User: The target is a putative toxin-antitoxin system toxin component of the PIN family, from unclassified Candidatus Saccharibacteria.

Target sequence, possibly one domain of the protein: MANKSAKKLGTSQRKQWLEILAQGAIKSEAGNYRVLIDTNVWFSGILYGGKPEAVIRFCKQNYHIINSRYLIDELLSLLREHKTPYKWRNALEKLLNRMCVLVESSSLPEISRDPKDDPVIATAMAGSCNYIITGDEDLLILQNYKGISIISVADFLNLAPVKKYSKQ

Starting minibinder: QFSEYSLNEKKLVIYRYLKIFMGPDDIDEDSEELAEFFAEQAENSKDYKFLAKLFRLYGQPELAKILEEKAK

Modelled complex:
């Protein structure tokens, strides 16, 4: 637990995240709060549901979801490897294009371990995101990258007003 | 592997898909392709009726009619 970089946020940081999420919900009603949902969160929410699904639905209702061609193609590739039908993936691609705000990143898609070259980071920067929601511990350890807050699915749900989300 | 999912697991994927992507007022040019995809997951009349009910619940009555015709 302690050597995992994505351990649960402390109480003071949790209050900070709650305030940021509340401001984002208010601003979404009036404008422009922007989030990026990592590819594996999309994959898990669509195929398995649970907390990733709840995060996606909350963000759809309250924020602008930023995406890129690279990340959409990555999701579609994972779904193809999972043996989903082509017609379903084709329809999903069109729905993602409509649901999300698409941005282009000039520095994709190199294989790199430098945070600035990471496709998730690059897309979030190009979209001026307030949040990245991810389960990737290499991203979570950064906590914040150039003003972009990086938060786990679990921590997001602990802070967001999704208590009416059905248990079990 | 999606092809190894049980029918109930596939129904849950369809349900999540509708919850995530389609609201009561969403109608798009790809809706017929989605209905065809979901119909391909059905094995019997009960499956078609179940899917049609989901599409009606999420405001897609024309797609539901396609699935109801397949239930016959």
């Amino acid at each position: 637990m302690a050597n995992k970089s994505a351990k649960k946020l402390g109480t003071s940081q949790r209050k900070q995240w709650l305030e940021i999420l509340a401001q984002g919900a208010i601003k979404s009603e009036a404008g422009n709060y922007r989030v990026l949902i990592d590819t594996n969160v999309w994959f898990s929410g669509i195929l398995y549901g649970g907390k990733p699904e709840a995060v996606i639905r909350f963000c759809k209702q309250n924020y602008h979801i930023i995406n890129s061609r690279y990340l959409i193609d990555e999701l579609l590739s994972l779904l193809r490897e999972h043996k989903t039908p082509y017609k379903w993936r084709n329809a999903l691609e069109k729905l993602l294009n409509r649901m999300c705000v698409l941005v282009e990143s000039s520095s994709l898609p190199e294989i790199s371990r430098d945070p600035k070259d990471d496709p998730v980071i690059a897309t979030a920067m190009a979209g001026s995101c307030n949040y990245i929601i991810t389960g990737d511990e290499d991203l979570l350890i950064l906590q914040n990258y150039k003003g972009i807050s990086i938060i786990s699915v679990a921590d997001f749900l602990n802070l967001a007003p999704v208590k009416k989300y059905s248990k079990q | 592997q999606f092809s190894e999912y049980s029918l109930n697991e596939k129904k849950l994927v369809i349900y999540r898909y509708l919850k995530i992507f389609m609201g009561p007022d969403d109608i798009d040019e790809d809706s017929e392709e989605l209905a065809e995809f979901f119909a391909e997951q059905a094995e019997n009349s009960k499956d078609y009726k179940f899917l049609a009910k989901l599409f009606r619940l999420y405001g897609q009555p024309e797609l539901a009619k396609i699935l109801e015709e397949k239930a016959k």

Expert: All structures and binding outcomes here are predictions drawn from modelled interfaces, not measurements.

User: What happens with methionine in place of the binder's Glu33, in helix 2?

Expert: Computed binding is essentially unchanged, so the starting design remains the running best. The glutamate only grazes the target's Asn90 and Lys94, and methionine brushes those and Lys87 just as lightly. Neither side chain appears to contribute much in this setting.

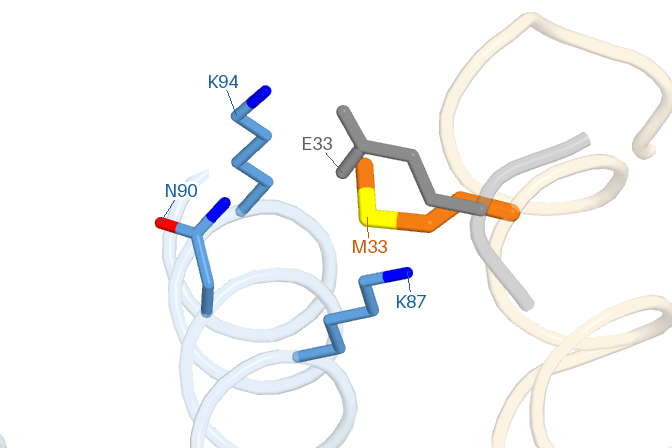
Methionine in place of Glu33 near the target's Lys87, Asn90 and Lys94, with the old side chain gray, the new one orange and target residues blue. Only one of the repeated predictions is pictured each time, with dashes for its possible hydrogen bonds; some don't hold up in repeat predictions, and the text doesn't count them.

User: And leucine in place of Phe37, on the same helix?

Expert: That brings a large predicted gain and becomes the running best. Phenylalanine lies against the target's Pro85 and Trp88, whereas leucine meets Lys87 and Trp88. The binder's Phe2 and Ile14 now reach Trp88 too, although its Asp30 loses a salt bridge to the target's Lys94. A smaller hydrophobic side chain may let the binder settle more closely around the tryptophan.

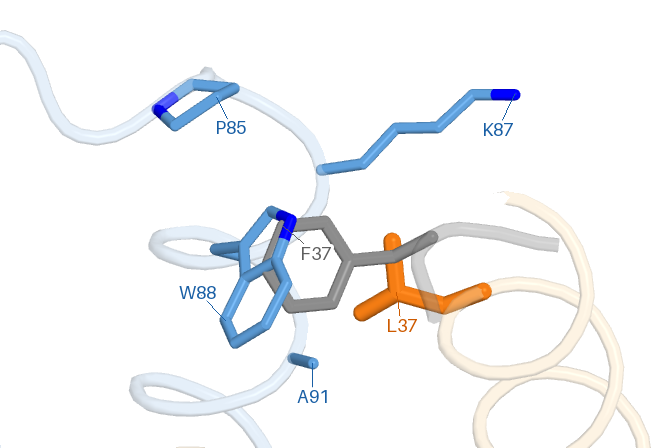
Leucine in place of Phe37, with the target's Pro85, Lys87, Trp88 and Ala91.

User: With Leu37 kept, how does leucine in place of Lys10 fare?

Expert: The modelled interaction gets much weaker. This helix 1 lysine only skims the target's Trp88, while leucine rests against both Pro85 and Trp88. However, the binder's Phe2 loses its backbone hydrogen bond to the target's His82, and neighboring contacts go too. The local packing may come at the cost of displacing the binder's opening loop.

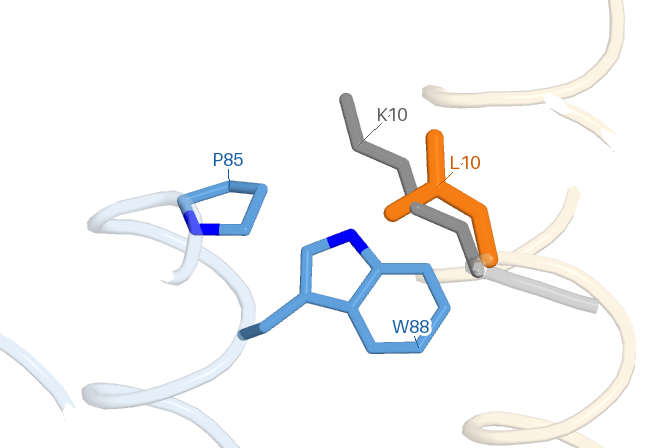
Leucine in place of Lys10 by the target's Pro85 and Trp88, with the old binder laid onto the new pose.

User: What about asparagine in place of Arg16, together with aspartate in place of Gln41?

Expert: The calculation favors this mutant, and both edits join the running best. In helix 1, arginine forms a salt bridge with the target's Glu53 and hydrogen bonds to the backbone of Leu47 and Tyr48. The shorter asparagine bonds instead to the backbone of Gly45 and Ile46. In helix 2, aspartate keeps the glutamine's contact with the target's Trp88 and adds a hydrogen bond to it. Short polar groups may suit both spots, but neither edit can be credited alone.

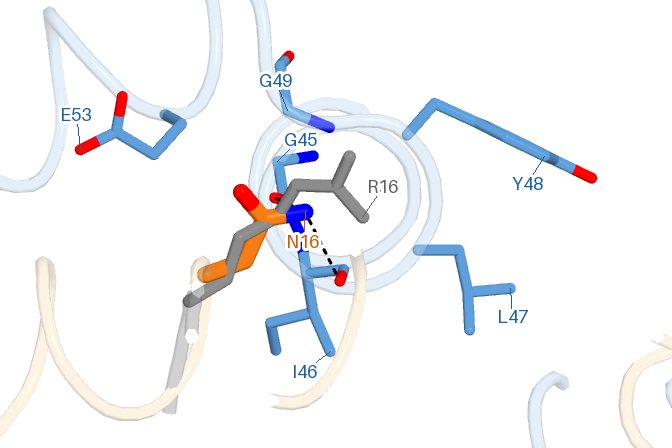
Asparagine in place of Arg16, with the target's Gly45 through Gly49 and Glu53.

User: How about arginine in place of Lys19 and leucine in place of Ile20?

Expert: Computed binding goes down sharply. Arginine, like lysine, pairs with the target's Glu53 while sitting near the similarly charged Arg57. Leucine keeps the isoleucine's contacts with the target's Glu53 and Ile56, adding Ile46 and Arg57 but leaving Met99. Meanwhile the binder's Asn16 loses its bond to the target's Gly45. These conservative edits may nudge helix 1 out of position, though their effects cannot be separated.

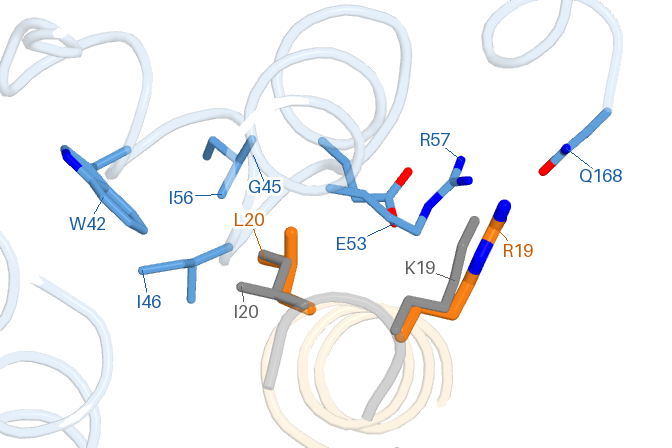
Arginine in place of Lys19 and leucine in place of Ile20, with target residues including Ile46, Glu53, Ile56 and Arg57.

User: What does arginine in place of Phe38 do?

Expert: It is strongly disfavored by the calculation. The helix 2 phenylalanine sits against the target's Trp88, and with arginine the binder cannot be placed reliably, so there are no new contacts to interpret. A flexible, charged side chain is probably a poor substitute for that aromatic ring.

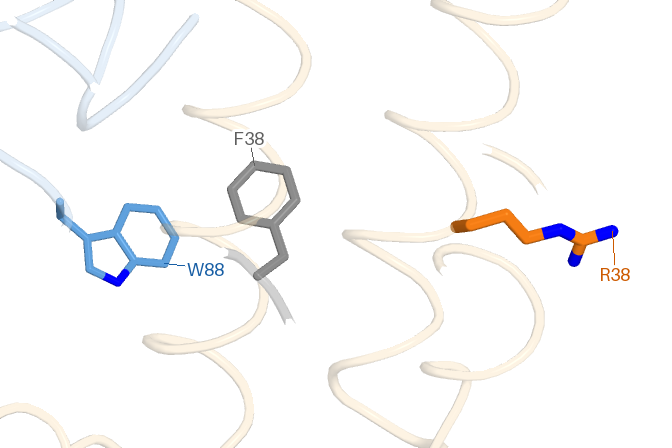
Arginine in place of Phe38 near the target's Trp88, with the mutant laid onto the earlier design's pose.

User: And histidine in place of Lys19 with tryptophan in place of Phe21?

Expert: The predicted loss is large, and no dependable binding arrangement emerges. In the running best, Lys19 pairs with the target's Glu53, and Phe21 nestles among its Leu92, Leu95, Leu96 and Met99. Histidine is shorter and usually neutral, while tryptophan may be too bulky for that hydrophobic patch. Either could be responsible.

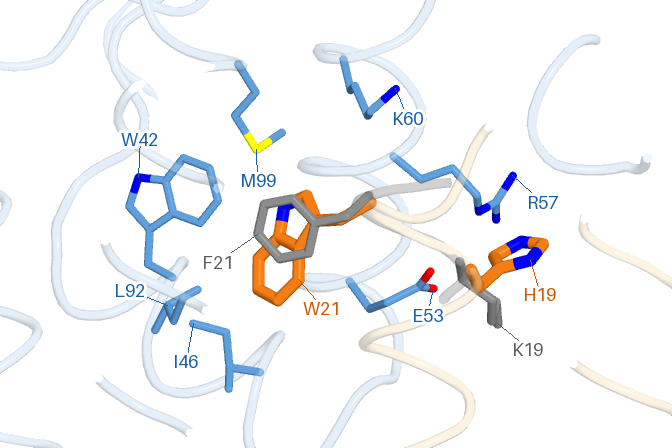
Histidine in place of Lys19 and tryptophan in place of Phe21, with target residues including Glu53, Lys60, Leu92 and Met99.

User: How does tryptophan in place of Glu33 compare?

Expert: The modelled interaction gets weaker. In the running best, this glutamate now touches the target's Ala91 and forms a salt bridge with Lys94. Tryptophan contacts both but cannot pair charges, and the binder's Asp30 slips off the target's Leu95. Methionine was tolerated before that bridge existed, so either the missing charge or the extra bulk could matter here.

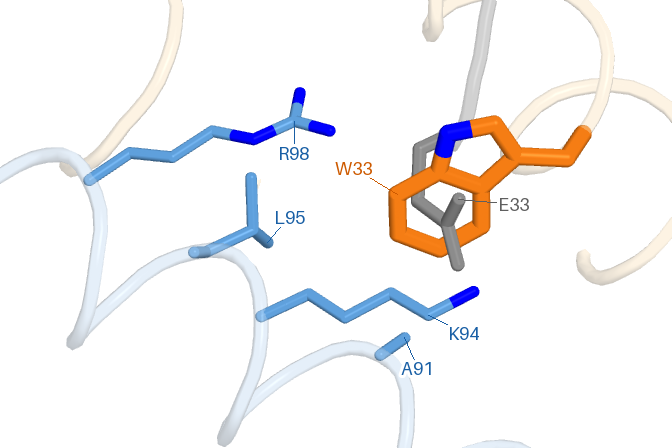
Tryptophan in place of Glu33, with the target's Ala91, Lys94, Leu95 and Arg98.

User: What about aspartate in place of Glu29?

Expert: Predicted binding holds about level, and the running best keeps Glu29. This helix 2 glutamate leans on the target's Arg98, while the shorter aspartate makes no lasting contact. That touch seems dispensable, at least with the negative charge retained.

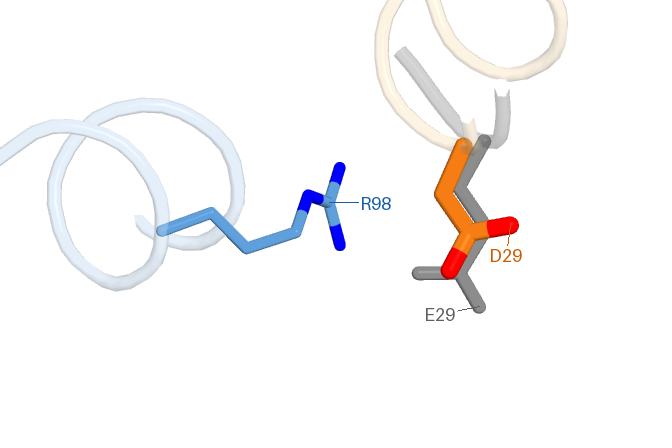
Aspartate in place of Glu29, with the target's Arg98.

User: And tryptophan in place of Met22, in the loop after helix 1?

Expert: Computed binding falls a long way. Methionine only brushes the target's Lys60, and tryptophan finds no stable partner. The binder also loses the bond from Asn16 to the target's Gly45 and the contact from Asp30 to Leu95, suggesting that the large ring disturbs how the helices sit.

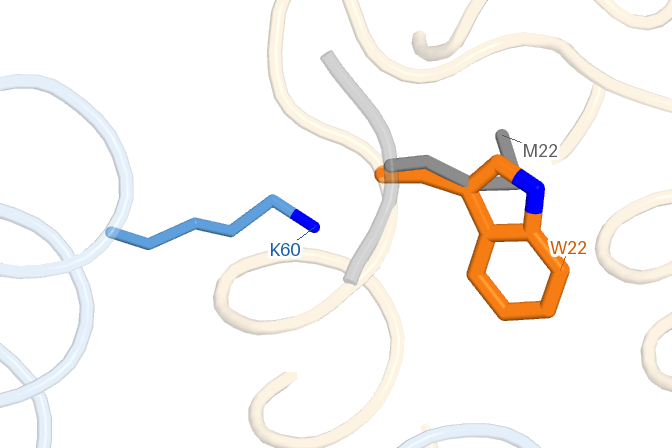
Tryptophan in place of Met22, with the target's Lys60.

User: What comes of tyrosine in place of Leu34?

Expert: A large predicted loss. The helix 2 leucine hardly reaches the target's Leu95, while tyrosine presses on both Ala91 and Leu95. Yet the binder's Asp30 leaves Leu95, and its Glu40 loses a salt bridge with the target's Lys87. The bigger side chain may prop the helix away from its other partners.

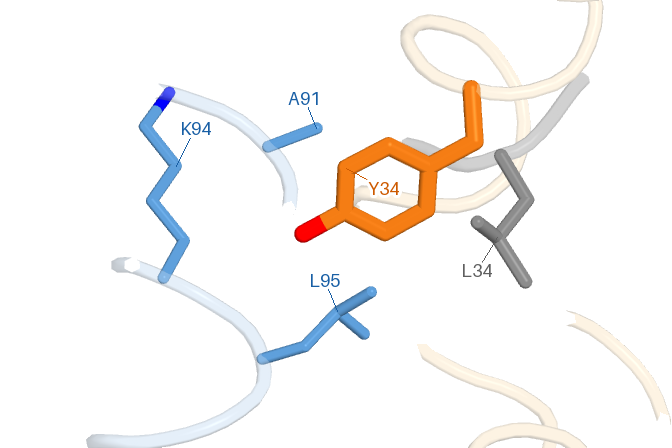
Tyrosine in place of Leu34, with the target's Ala91, Lys94 and Leu95.

User: How about tyrosine in place of Phe21, on its own?

Expert: The calculation strongly disfavors it, and the binder's position becomes uncertain. Phenylalanine fits against the target's Leu92, Leu95, Leu96 and Met99. Tyrosine adds only a hydroxyl, which would be costly to bury there without a hydrogen bond partner. The site may also lack room for anything larger, consistent with the earlier mutant containing Trp21.

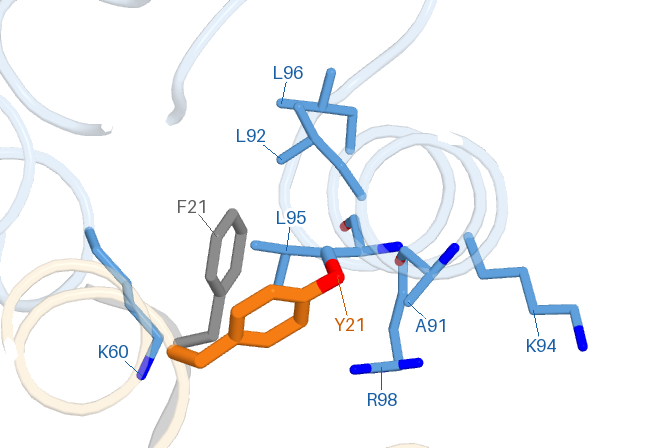
Tyrosine in place of Phe21, with target residues including Leu92, Leu95 and Leu96.

User: And tyrosine in place of Ser6, in the opening loop?

Expert: Computed binding goes up, and this mutant becomes the running best. Neither serine nor tyrosine touches the target consistently, so the contacts do not explain the gain. An effect on the loop's own shape is possible.

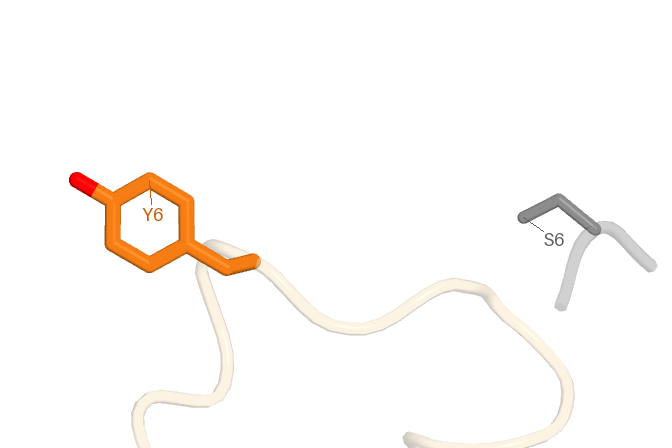
Tyrosine in place of Ser6, with the old binder laid onto the new pose and no target residue close enough to draw.

User: With Tyr6 carried forward, what does asparagine in place of Phe38 do?

Expert: The modelled interaction becomes far weaker, with no trustworthy placement of the binder. Asparagine is small and polar, and presumably cannot replace the broad face that phenylalanine offers the target's Trp88.

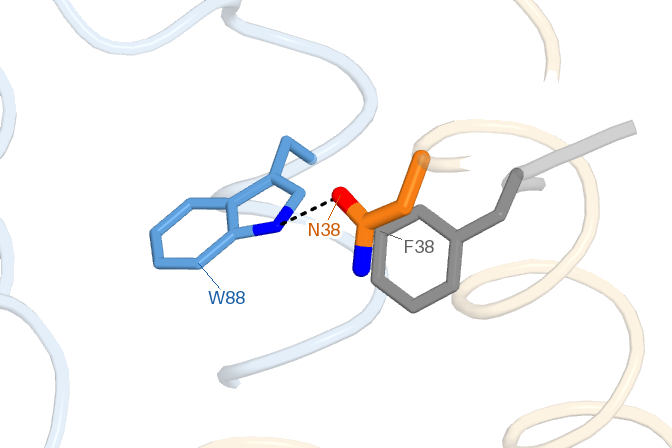
Asparagine in place of Phe38, with the target's Trp88.

User: What about glycine in place of Glu4?

Expert: Predicted binding drops steeply, and the binder sits differently on the target. Neither residue makes a persistent target contact from this loop position, so the cause looks indirect. Glycine's flexibility might loosen the opening loop.

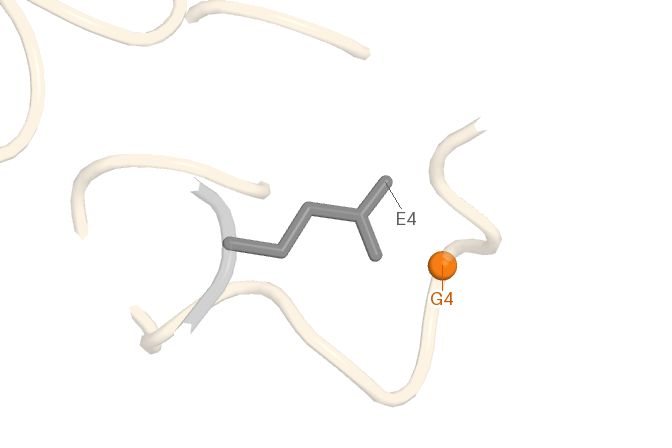
Glycine in place of Glu4, with the old binder laid onto the new pose and no target residue within drawing range.

User: And proline in place of Lys10, along with glycine in place of Glu33?

Expert: This mutant is heavily disfavored by the calculation. In the running best, Lys10 lies against the target's Trp88 and Glu33 pairs with its Lys94, and neither replacement keeps hold of the target. The binder's Asn16, Glu29 and Asp30 lose contacts too. Proline and glycine can both destabilize helices, so the cost may come from either edit or both.

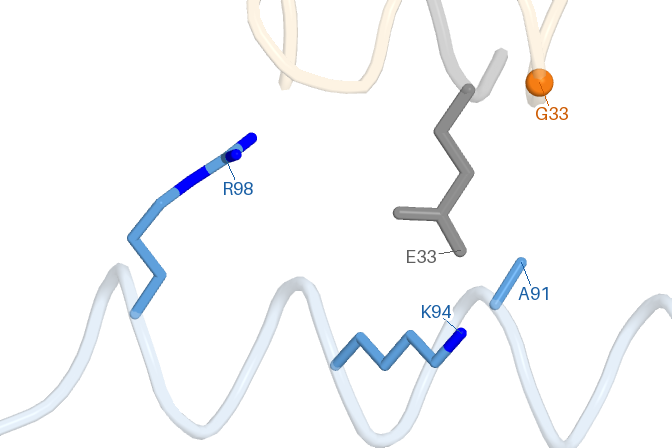
Glycine in place of Glu33, with the target's Ala91, Lys94 and Arg98.

User: How do serine in place of Glu4 and tyrosine in place of Asp30 fare together?

Expert: They give a large predicted loss. Position 4 stays clear of the target. In helix 2, Asp30 touches the target's Leu95 and forms a salt bridge with Arg98, while tyrosine contacts both without the charge. The bridges from the binder's Glu29 to Arg98 and Glu33 to Lys94 also disappear. Disrupting this acidic cluster is a plausible cause, but the glycine mutant warns that losing Glu4 could matter as well.

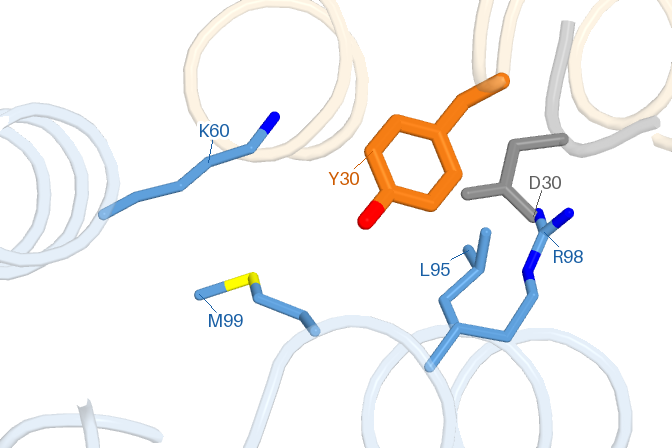
Tyrosine in place of Asp30, with the target's Lys60, Leu95, Arg98 and Met99.

User: What happens with tyrosine in place of Phe55, in helix 3?

Expert: Computed binding goes down. Neither ring has a steady contact with the target, though the binder's Glu29 stops resting against the target's Arg98. The hydroxyl may upset the binder's internal packing, but the contacts offer little explanation.

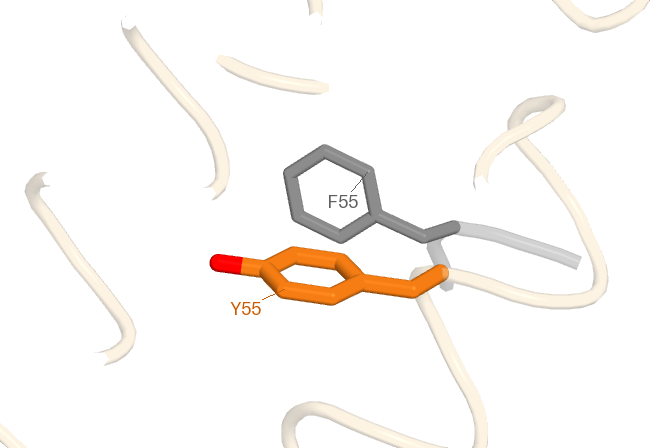
Tyrosine in place of Phe55, with no target residue near enough to draw.

User: And leucine in place of Phe38?

Expert: The modelled interaction weakens greatly. Leucine still touches the target's Trp88, as phenylalanine does, but the binder's Asp41 no longer rests against it. Taken with the arginine and asparagine mutants, this suggests that position 38 needs the ring's size and flat shape, and that being hydrophobic is not enough.

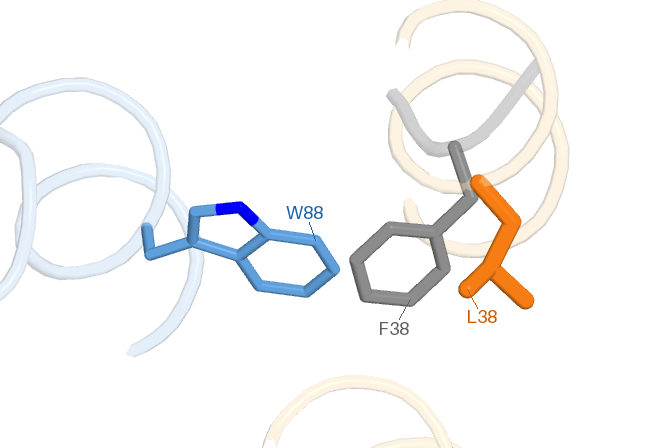
Leucine in place of Phe38 by the target's Trp88, with the old binder laid onto the new pose.

User: Which design comes out best overall?

Expert: The one carrying Tyr6, Asn16, Leu37 and Asp41. Its predicted binding is far stronger than the starting design's, and its interface is modelled with confidence.

Final sequence: QFSEYYLNEKKLVIYNYLKIFMGPDDIDEDSEELAELFAEDAENSKDYKFLAKLFRLYGQPELAKILEEKAK

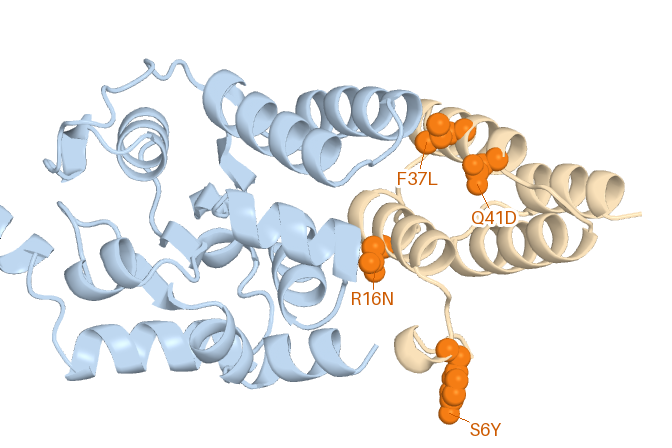
The whole final complex, with the target pale blue, the binder pale orange and side chains that differ from the start as orange spheres.

User: So what does this target want from a binder?

Expert: The predictions favor a close fit around the target's Trp88, supplied by the binder's Lys10, Val13, Ile14, Tyr17, Leu37, Phe38 and Asp41. Shape matters from one position to the next: leucine is preferred to phenylalanine at 37, and the reverse holds at 38. The target's patch of Leu92, Leu95, Leu96 and Met99 favors a plain phenylalanine at binder position 21, with Tyr17 alongside and Ile20 against the target's nearby Ile56.

Around that core, the favored design bonds Asn16 to the target's Gly45 and Ile46 backbone, though its benefit is seen only together with Asp41. Charges are complementary: the binder's Glu29 and Asp30 meet the target's Arg98, Glu33 meets Lys94, Glu40 meets Lys87, and Lys19 meets Glu53. Of these, position 29 tolerates a shorter acid.

The calculations argue against larger rings at binder positions 21, 22, 33 and 34, and against adding local packing at the expense of neighboring contacts, as leucine at 10 does. Positions off the interface also count, with tyrosine favored at 6, and glycine at 4 and tyrosine at 55 best avoided.